Substitutions in a minibinder against an Actinomycetes NAD(P)-binding domain-containing protein

The binder covers a helical stretch of the target, where nonpolar side chains lie among arginines, and reaches a nearby loop and strand. The target is an NAD(P)-binding domain-containing protein from Actinomycetes, and the binder is a three-helix minibinder of 65 residues.

Target sequence: MTTIAVVGATGRTGRAVVAEALARGNRVTAIVRTAGSLPPAPGLTVTVADPTVPGSLAGLLDEHHAVISALGARDRGPTTVYSAGATEIIAAMPPGGRLLVVSSAGLDIPSDAGPATRFLARALHRIMRDTYSDMARMEQLLAHSELRWTAIRPTRLTDGPAASRPRILLGTNTKAGPRTSRADLASYLLDAIDDPRTHGTAMAVSS

Starting binder sequence: PPGLTPEERLAYGEQLLAEYGDELAAKTAAAVKAAEDDDFEEKIDAILDSLSPEVQELIMKLLFG

A model of the two together, with the target as the first chain:
Amino acid sequence: MTTIAVVGATGRTGRAVVAEALARGNRVTAIVRTAGSLPPAPGLTVTVADPTVPGSLAGLLDEHHAVISALGARDRGPTTVYSAGATEIIAAMPPGGRLLVVSSAGLDIPSDAGPATRFLARALHRIMRDTYSDMARMEQLLAHSELRWTAIRPTRLTDGPAASRPRILLGTNTKAGPRTSRADLASYLLDAIDDPRTHGTAMAVSS
Amino acid sequence: PPGLTPEERLAYGEQLLAEYGDELAAKTAAAVKAAEDDDFEEKIDAILDSLSPEVQELIMKLLFG
């Protein structure tokens, strides 16, 4: 039985991660901004903190097998939720601690796509500039940390059922599919905890 | 817009496609043609700068649903 901390636990992705972790028999510490925002469940401990406030996570993340951050911006406008959250999580975790974060496959434009696809990808980057620039800042913070980190980069998130064979891209050999169910994302985040091949890297995934 | 039901989101996406689909197709075609040009970066940037909020939202609906 292992204990997993989940930051951003009340969003749709965070709830999927909490549900999957509990279903696997883990104990879960859910970090939430508001008391009572998650229903009680066996194995679930709820702790109130705002992970974007300096010092807020001190003492909360130092005894878990892994920390999973499912923090996300509410909209496409200017945000620091990814980088500010990463700053506070890194400061609260012991050196060498295991951290997984949710980023986005949209941070990259495929160089081998045709011109129409490349235009749409460039348009997406323009539209999502604020979100993607903060996610990139988050990934840079991870790269300079002493943590065993992984940034999981899903494609478009959906609430559909888990696929039987999720796609995972380490390097350039397999293209991610267009959609990632939150069930598949949660399953992959938990599978990656104990996979040393994922340490210190970003990984594209899809359903 | 936030707060829409699933049925309202579908109808909004269909409205965007009906009203702005031809504009998006035209801008995509212009970008494809511009990519054949020696100064394609400037032409692509101009096309990207010309995307209205409604066309941007259509792009998001097509890519993300």
């Amino acid at each position: 039985m292992t204990t997993i901390a989940v930051v951003g636990a009340t969003g749709r992705t965070g709830r999927a991660v909490v549900a999957e972790a509990l279903a696997r028999g883990n104990r879960v510490t859910a970090i939430v901004r508001t008391a009572g925002s998650l229903p009680p469940a066996p194995g679930l401990t709820v702790t109130v903190a705002d992970p974007t406030v300096p010092g807020s996570l001190a003492g909360l993340l130092d005894e878990h097998h892994a920390v999973i951050s499912a923090l996300g911006a509410r909209d496409r406008g200017p945000t620091t939720v990814y980088s500010a959250g990463a700053t506070e999580i890194i400061a609260a975790m012991p050196p060498g601690g295991r951290l997984l974060v949710v980023s986005s496959a949209g941070l990259d434009i495929p160089s081998d796509a045709g011109p129409a696809t490349r235009f749409l990808a460039r348009a997406l980057h323009r539209i999502m500039r604020d979100t993607y620039s903060d996610m990139a800042r988050m990934e840079q913070l991870l790269a300079h940390s002493e943590l065993r980190w992984t940034a999981i980069r899903p494609t478009r998130l959906t609430d559909g059922p888990a696929a039987s064979r999720p796609r995972i891209l380490l390097g350039t050999n397999t293209k991610a599919g267009p959609r990632t169910s939150r069930a598949d994302l949660a399953s992959y985040l938990l599978d990656a905890i104990d996979d040393p091949r994922t340490h210190g890297t970003a990984m594209a995934v899809s359903s | 817009p936030p707060g829409l039901t699933p049925e309202e989101r579908l109808a909004y996406g269909e409205q965007l496609l009906a009203e702005y689909g031809d504009e998006l197709a035209a801008k995509t075609a212009a970008a494809v043609k511009a990519a054949e040009d020696d100064d394609f970066e400037e032409k692509i940037d101009a096309i990207l700068d010309s995307l209205s909020p409604e066309v941007q939202e259509l792009i998001m609906k097509l890519l993300f649903g």

Every structure and binding outcome here is computed, and none is measured. Each step makes substitutions in the parent sequence, meaning the best binder so far.

1. Leu48→Ile + Phe64→Val. In binder helix 2, Leu48 rests against target Phe119, Arg122, Ala123 and Arg126. In helix 3, Phe64 touches target Leu124 and Arg156, and its backbone hydrogen-bonds to that arginine. How does the variant fare against the parent sequence? Prediction: It fares better, and both substitutions carry forward. Ile48 keeps the same partners, while Val64 keeps only Leu124. Among other shifts, binder Ala35 meets target Pro115, binder Leu63 reaches target Leu120, and binder Glu57 loses its salt bridge to target Arg76. The branched side chains may seat the helices better, but neither can be credited alone.

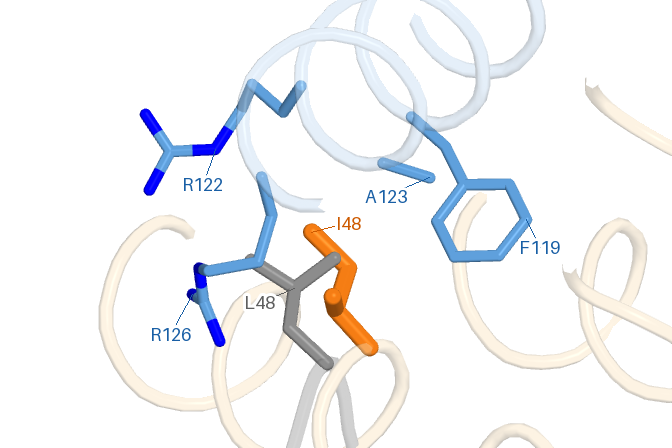
Leu48→Ile beside target Phe119, Arg122, Ala123 and Arg126, with the old side chain gray, the new one orange and target residues blue. Dashes in these pictures mark polar contacts in a single prediction; the discussion ignores those that don't recur across predictions.

2. Lys27→Glu + Leu63→Ala. Lys27 in helix 1 grazes target Phe119, and Leu63 in helix 3 lies against target Leu120 and Leu124. Does the pair weaken or strengthen the binder's grip? Prediction: It weakens it. Glu27 stays peripheral, Ala63 reaches only Leu124, and binder Val64 loses its contact there. Lost nonpolar packing is the likely cause, though the charge reversal may contribute.

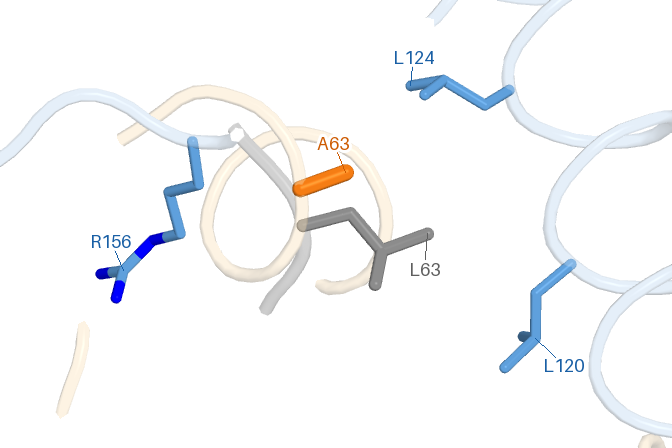
Leu63→Ala with target Leu120, Leu124 and Arg156.

3. Lys61→Trp. Lys61 in helix 3 hardly reaches target Arg156. Is the variant a stronger binder than the parent sequence, or a weaker one? Prediction: A stronger binder, and Trp61 is kept. Its backbone now hydrogen-bonds to Arg156. Any residue has those backbone atoms, so the side chain presumably helps indirectly.

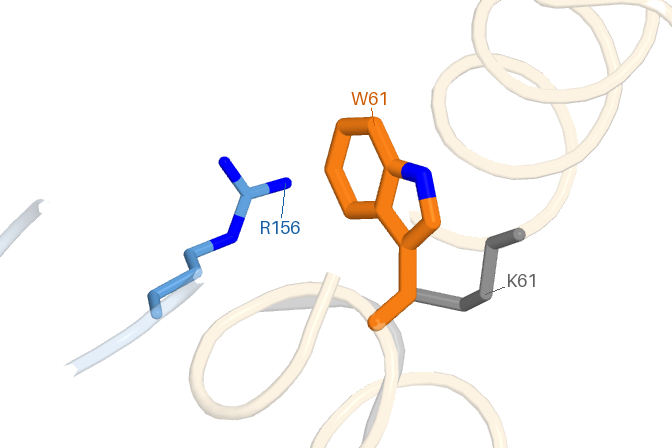
Lys61→Trp beside target Arg156.

4. Ile48→Tyr. Ile48 sits among target Phe119, Arg122, Ala123 and Arg126. Is this an upgrade? Prediction: No, a downgrade. Tyr48 keeps those neighbors and adds a hydrogen bond to the backbone of Phe119, but binder Asp45 loses its salt bridge to Arg122. The ring may be too bulky to fit without disturbing that pair.

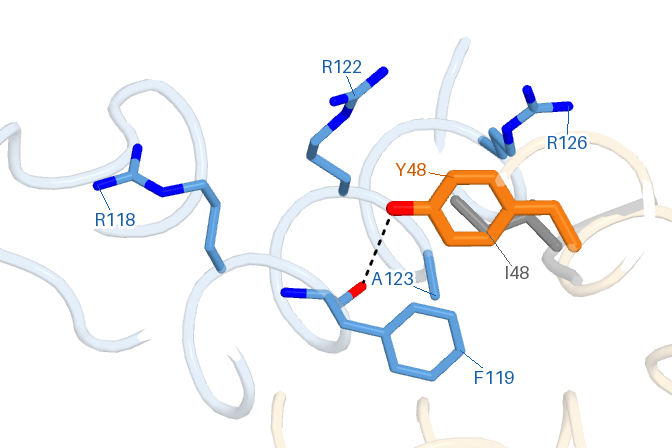
Ile48→Tyr among target Arg118, Phe119, Arg122, Ala123 and Arg126.

5. Ile48→Asp. Ile48 covers target Phe119 and Ala123, flanked by Arg122 and Arg126. True or false: this substitution costs some binding. Prediction: True, a great deal is lost. No reliable bound arrangement emerges. Despite the nearby arginines, a carboxylate would probably have to shed its water against a nonpolar surface, which is costly.

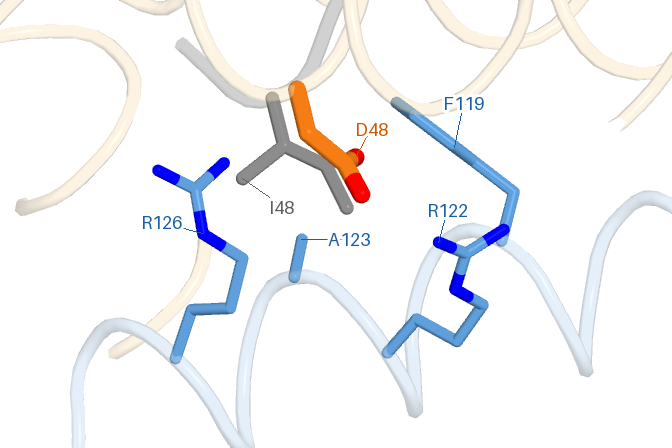
Ile48→Asp with target Phe119, Arg122, Ala123 and Arg126.

6. Asp49→Arg + Leu63→Ala. Asp49 in helix 2 forms a salt bridge with target Arg126, while Leu63 touches target Leu120 and Leu124. How does this variant compare with the parent sequence? Prediction: It fares worse. Arg49 only brushes Arg126, Ala63 misses Leu120, and binder Val64 again parts from Leu124. Charge repulsion and thinner packing are both plausible causes, and this step cannot separate them.

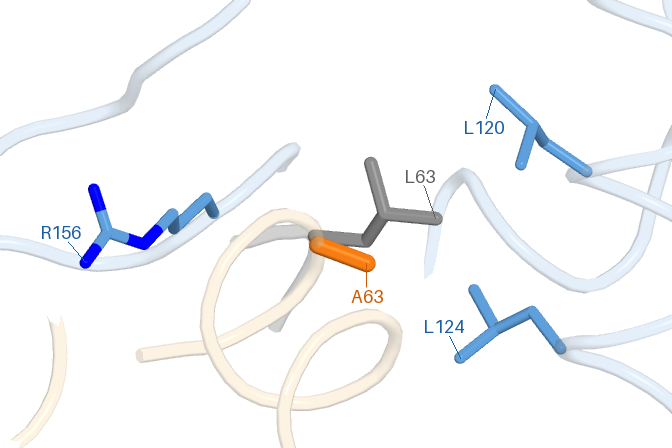
Leu63→Ala near target Leu120, Leu124 and Arg156.

7. Thr28→Leu + Met60→Gln. Thr28 in helix 1 touches target Ala116 and Phe119, and Met60 in helix 3 spans target Arg76, Ile127 and Met128. Does the grip tighten or loosen? Prediction: It loosens. Leu28 adds target Leu120, but Gln60 retains only Met128, and binder Val32 loses target Pro115. A polar amide may suit this largely nonpolar spot poorly, although the larger Leu28 could share the blame.

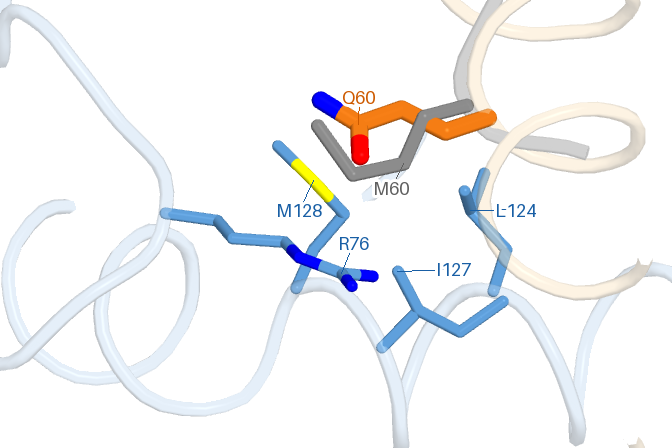
Met60→Gln with target Arg76, Leu124, Ile127 and Met128.

8. Met60→Val. The flexible Met60 side chain lies along target Arg76, Ile127 and Met128. Which better describes the variant, stronger or weaker than the parent sequence? Prediction: Stronger, so Val60 carries forward. It touches Arg76 and Ile127 but gives up Met128, so added contact does not explain the gain. Perhaps the compact valine keeps the site nonpolar while sacrificing less freedom of movement on binding.

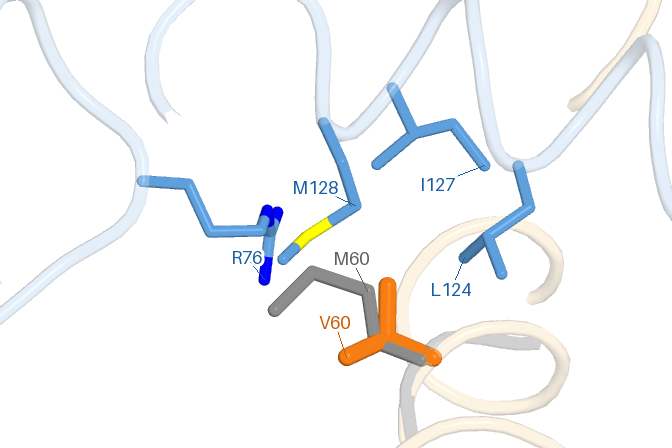
Met60→Val with target Arg76, Leu124, Ile127 and Met128.

9. Ile48→Thr + Ile59→Asn. Ile48 contacts target Phe119, Arg122, Ala123 and Arg126, while Ile59 in helix 3 meets target Leu124 and Ile127. Is the pair an upgrade? Prediction: No, a large downgrade. The binder cannot be placed on the target with confidence. Both substitutions bring polar groups into the nonpolar center of the interface, which probably undermines it, but their separate shares are unknown.

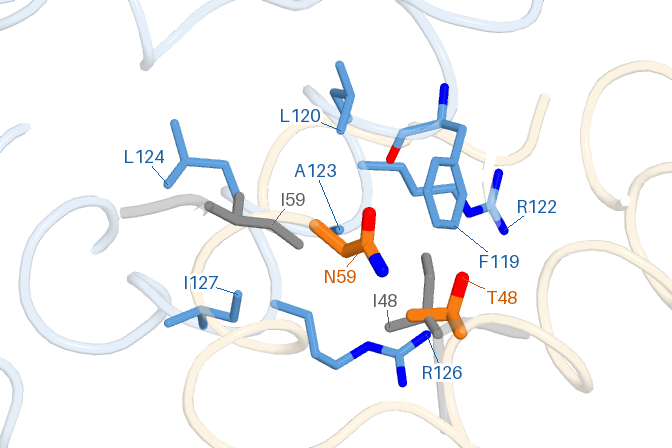
Ile48→Thr + Ile59→Asn, laid onto the parent's pose, with target Phe119, Leu120, Arg122, Ala123, Leu124, Arg126 and Ile127.

10. Ile59→Lys. Ile59 nestles against target Leu124 and Ile127. True or false: lysine here costs the binder some of its hold. Prediction: True, and the loss is large. There is no trustworthy complex from which to read contacts. Burying a positive charge against these hydrocarbon side chains is the likely problem.

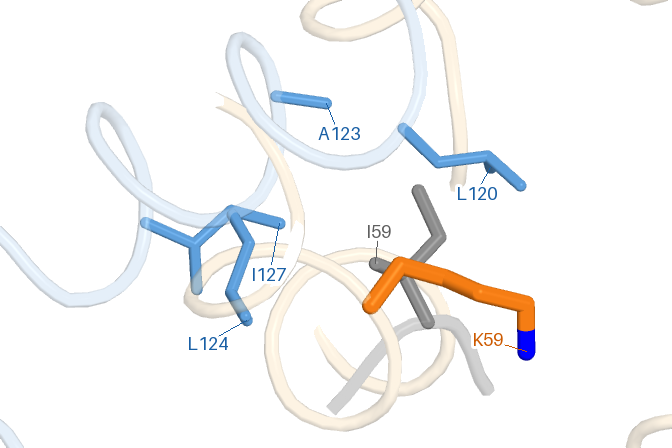
Ile59→Lys, laid onto the parent's pose, with target Leu120, Ala123, Leu124 and Ile127.

11. Val60→Asp. Val60 leans on target Arg76 and Ile127. How does the variant fare relative to the parent sequence? Prediction: It fares far worse. Its position on the target is left uncertain. Aspartate could in principle pair with Arg76, but the need for nonpolar contact with Ile127 appears to matter more.

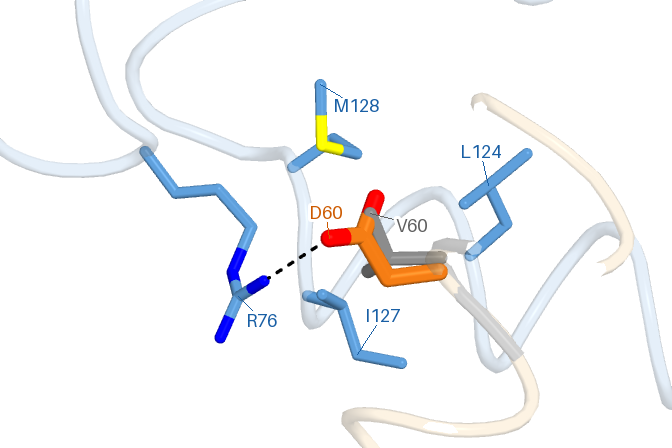
Val60→Asp with target Arg76, Leu124, Ile127 and Met128.

12. Glu41→Tyr + Asp45→Tyr. Both helix 2 acids form salt bridges with target Arg122, and Asp45 also pairs with target Arg126. Do the tyrosines weaken or strengthen the grip? Prediction: They weaken it greatly. No dependable binding mode is found. The lost charge pairing probably matters, and the rings may also crowd the interface, though neither position is tested alone.

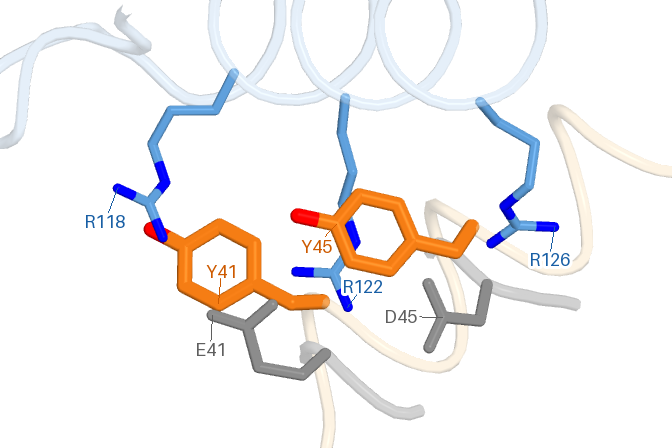
Glu41→Tyr + Asp45→Tyr, laid onto the parent's pose, with target Arg118, Arg122 and Arg126.

13. Ile48→Tyr, now in a parent sequence carrying Val60. Ile48 still touches target Phe119, Arg122, Ala123 and Arg126. Is the result a stronger binder or a weaker one? Prediction: A weaker one. Tyr48 again keeps those contacts and hydrogen-bonds to the Phe119 backbone, but binder Glu41 and Asp45 both lose their salt bridges to Arg122. As in step 4, the new bond seems not to repay the disruption around it.

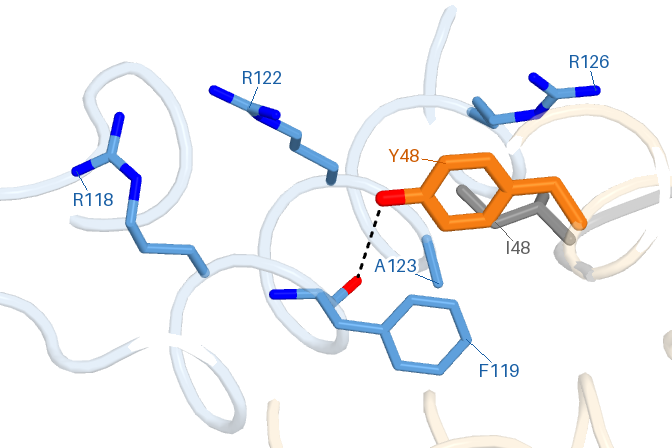
Ile48→Tyr beside target Arg118, Phe119, Arg122, Ala123 and Arg126.

14. Trp61→Gln. Trp61 hydrogen-bonds through its backbone to target Arg156. Is glutamine an upgrade? Prediction: No, a downgrade. Gln61 makes the same bond, so the contacts do not explain the difference. The bond alone is apparently not the whole benefit of tryptophan.

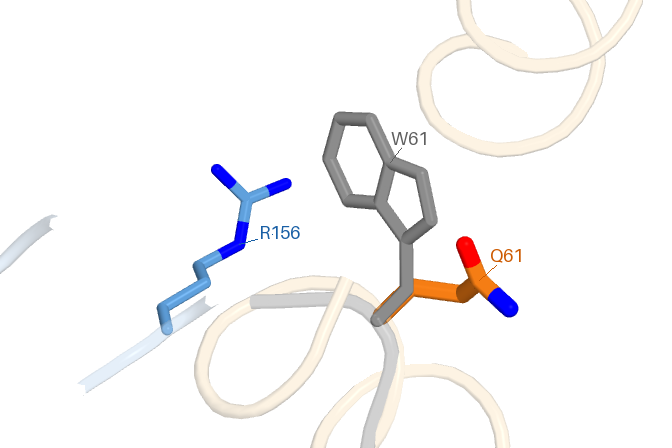
Trp61→Gln beside target Arg156.

15. Ile48→Leu + Leu63→Lys. Ile48 meets target Phe119, Arg122, Ala123 and Arg126, and Leu63 covers target Leu120 and Leu124. True or false: the pair costs some binding. Prediction: True, binding is lost. Leu48 drops the Arg122 contact, and Lys63 keeps only Leu124. A charged side chain probably suits the target's leucines poorly, but restoring the starting residue at binder position 48 may also count.

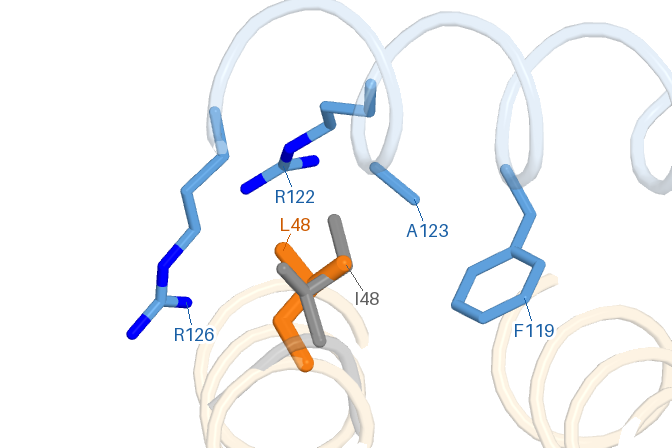
Ile48→Leu with target Phe119, Arg122, Ala123 and Arg126.

16. Asp49→His. Asp49 pairs its charge with target Arg126. How does this variant fare beside the parent sequence? Prediction: About equally, and the parent sequence stays. His49 lies against Arg126 and hydrogen-bonds to it. Binder Asp45 loses its bridge to that arginine, binder Ile44 gains contact with target Arg122, and binder Arg9 moves away from the like-charged target Arg12. These gains and losses may roughly cancel.

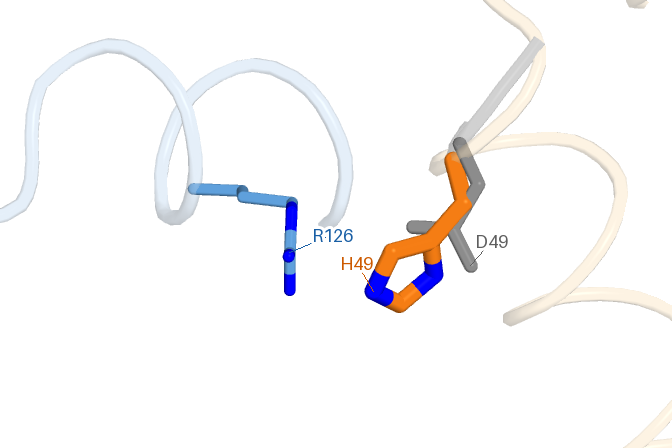
Asp49→His beside target Arg126.

17. Trp61→Phe. The backbone of Trp61 engages target Arg156. Does the smaller ring weaken or strengthen the grip? Prediction: Neither, the grip is essentially unchanged, and Trp61 stays. Phe61 preserves the hydrogen bond, although binder Leu62 loses its own backbone bond to Arg156. Taken with the lysine and glutamine results, this suggests a preference for an aromatic or otherwise hydrophobic side chain.

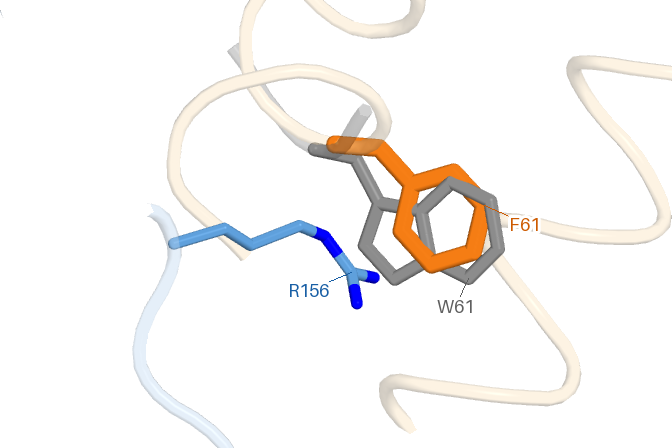
Trp61→Phe beside target Arg156.

18. Leu51→Val. Leu51, in the loop between binder helices 2 and 3, skims target Phe119 and Ala123. Is the variant stronger or weaker than the parent sequence? Prediction: Neither; it binds about equivalently and is not kept. Val51 brushes only Phe119. Binder Lys27 gains contact with target Phe119, binder Phe40 meets target Arg118, and binder Arg9 leaves target Arg12. The position seems peripheral enough to tolerate a conservative change.

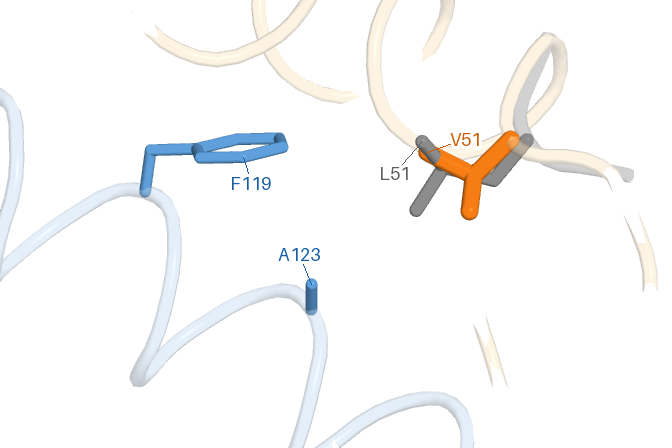
Leu51→Val with target Phe119 and Ala123.

The best design overall comes from step 8 and carries Leu48→Ile + Met60→Val + Lys61→Trp + Phe64→Val. It is predicted to bind far better than the start, with a confidently modelled interface.

Final binder sequence: PPGLTPEERLAYGEQLLAEYGDELAAKTAAAVKAAEDDDFEEKIDAIIDSLSPEVQELIVWLLVG

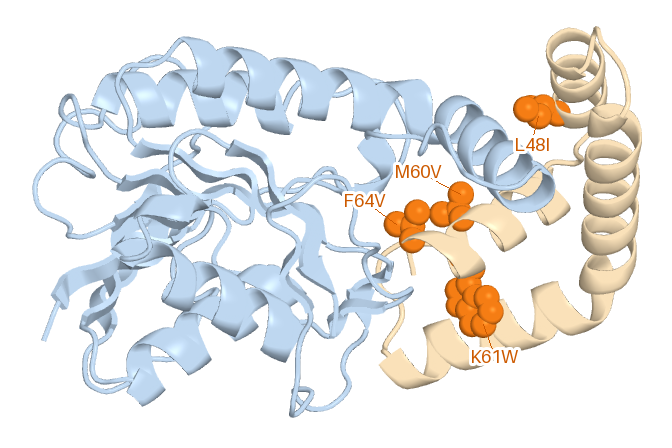
The whole final complex, with the target pale blue, the binder pale orange and the side chains that differ from the start as orange spheres.

Against this target, the predictions favor a nonpolar center over target Phe119, Leu120, Ala123, Leu124 and Ile127. Binder Ile48, Ile59, Val60 and Leu63 supply it with branched aliphatic side chains, joined by Val64, while binder Thr28, Ala31, Val32 and Ala35 cover target Pro115, Ala116 and Phe119. At the rim, they favor acids at binder positions 41 and 45, facing target Arg122 and Arg126. Binder position 49 accepts aspartate or histidine, and position 61, beside target Arg156, does best with tryptophan or phenylalanine.

The predictions argue most strongly against charge in the center, as with aspartate at binder position 48 or 60 or lysine at 59, against making 48 and 59 polar together, and against replacing the acids at 41 and 45 with tyrosines. They also disfavor a bulky tyrosine at 48. Shortening or charging binder Leu63 looks unfavorable too, though that evidence comes only from paired substitutions.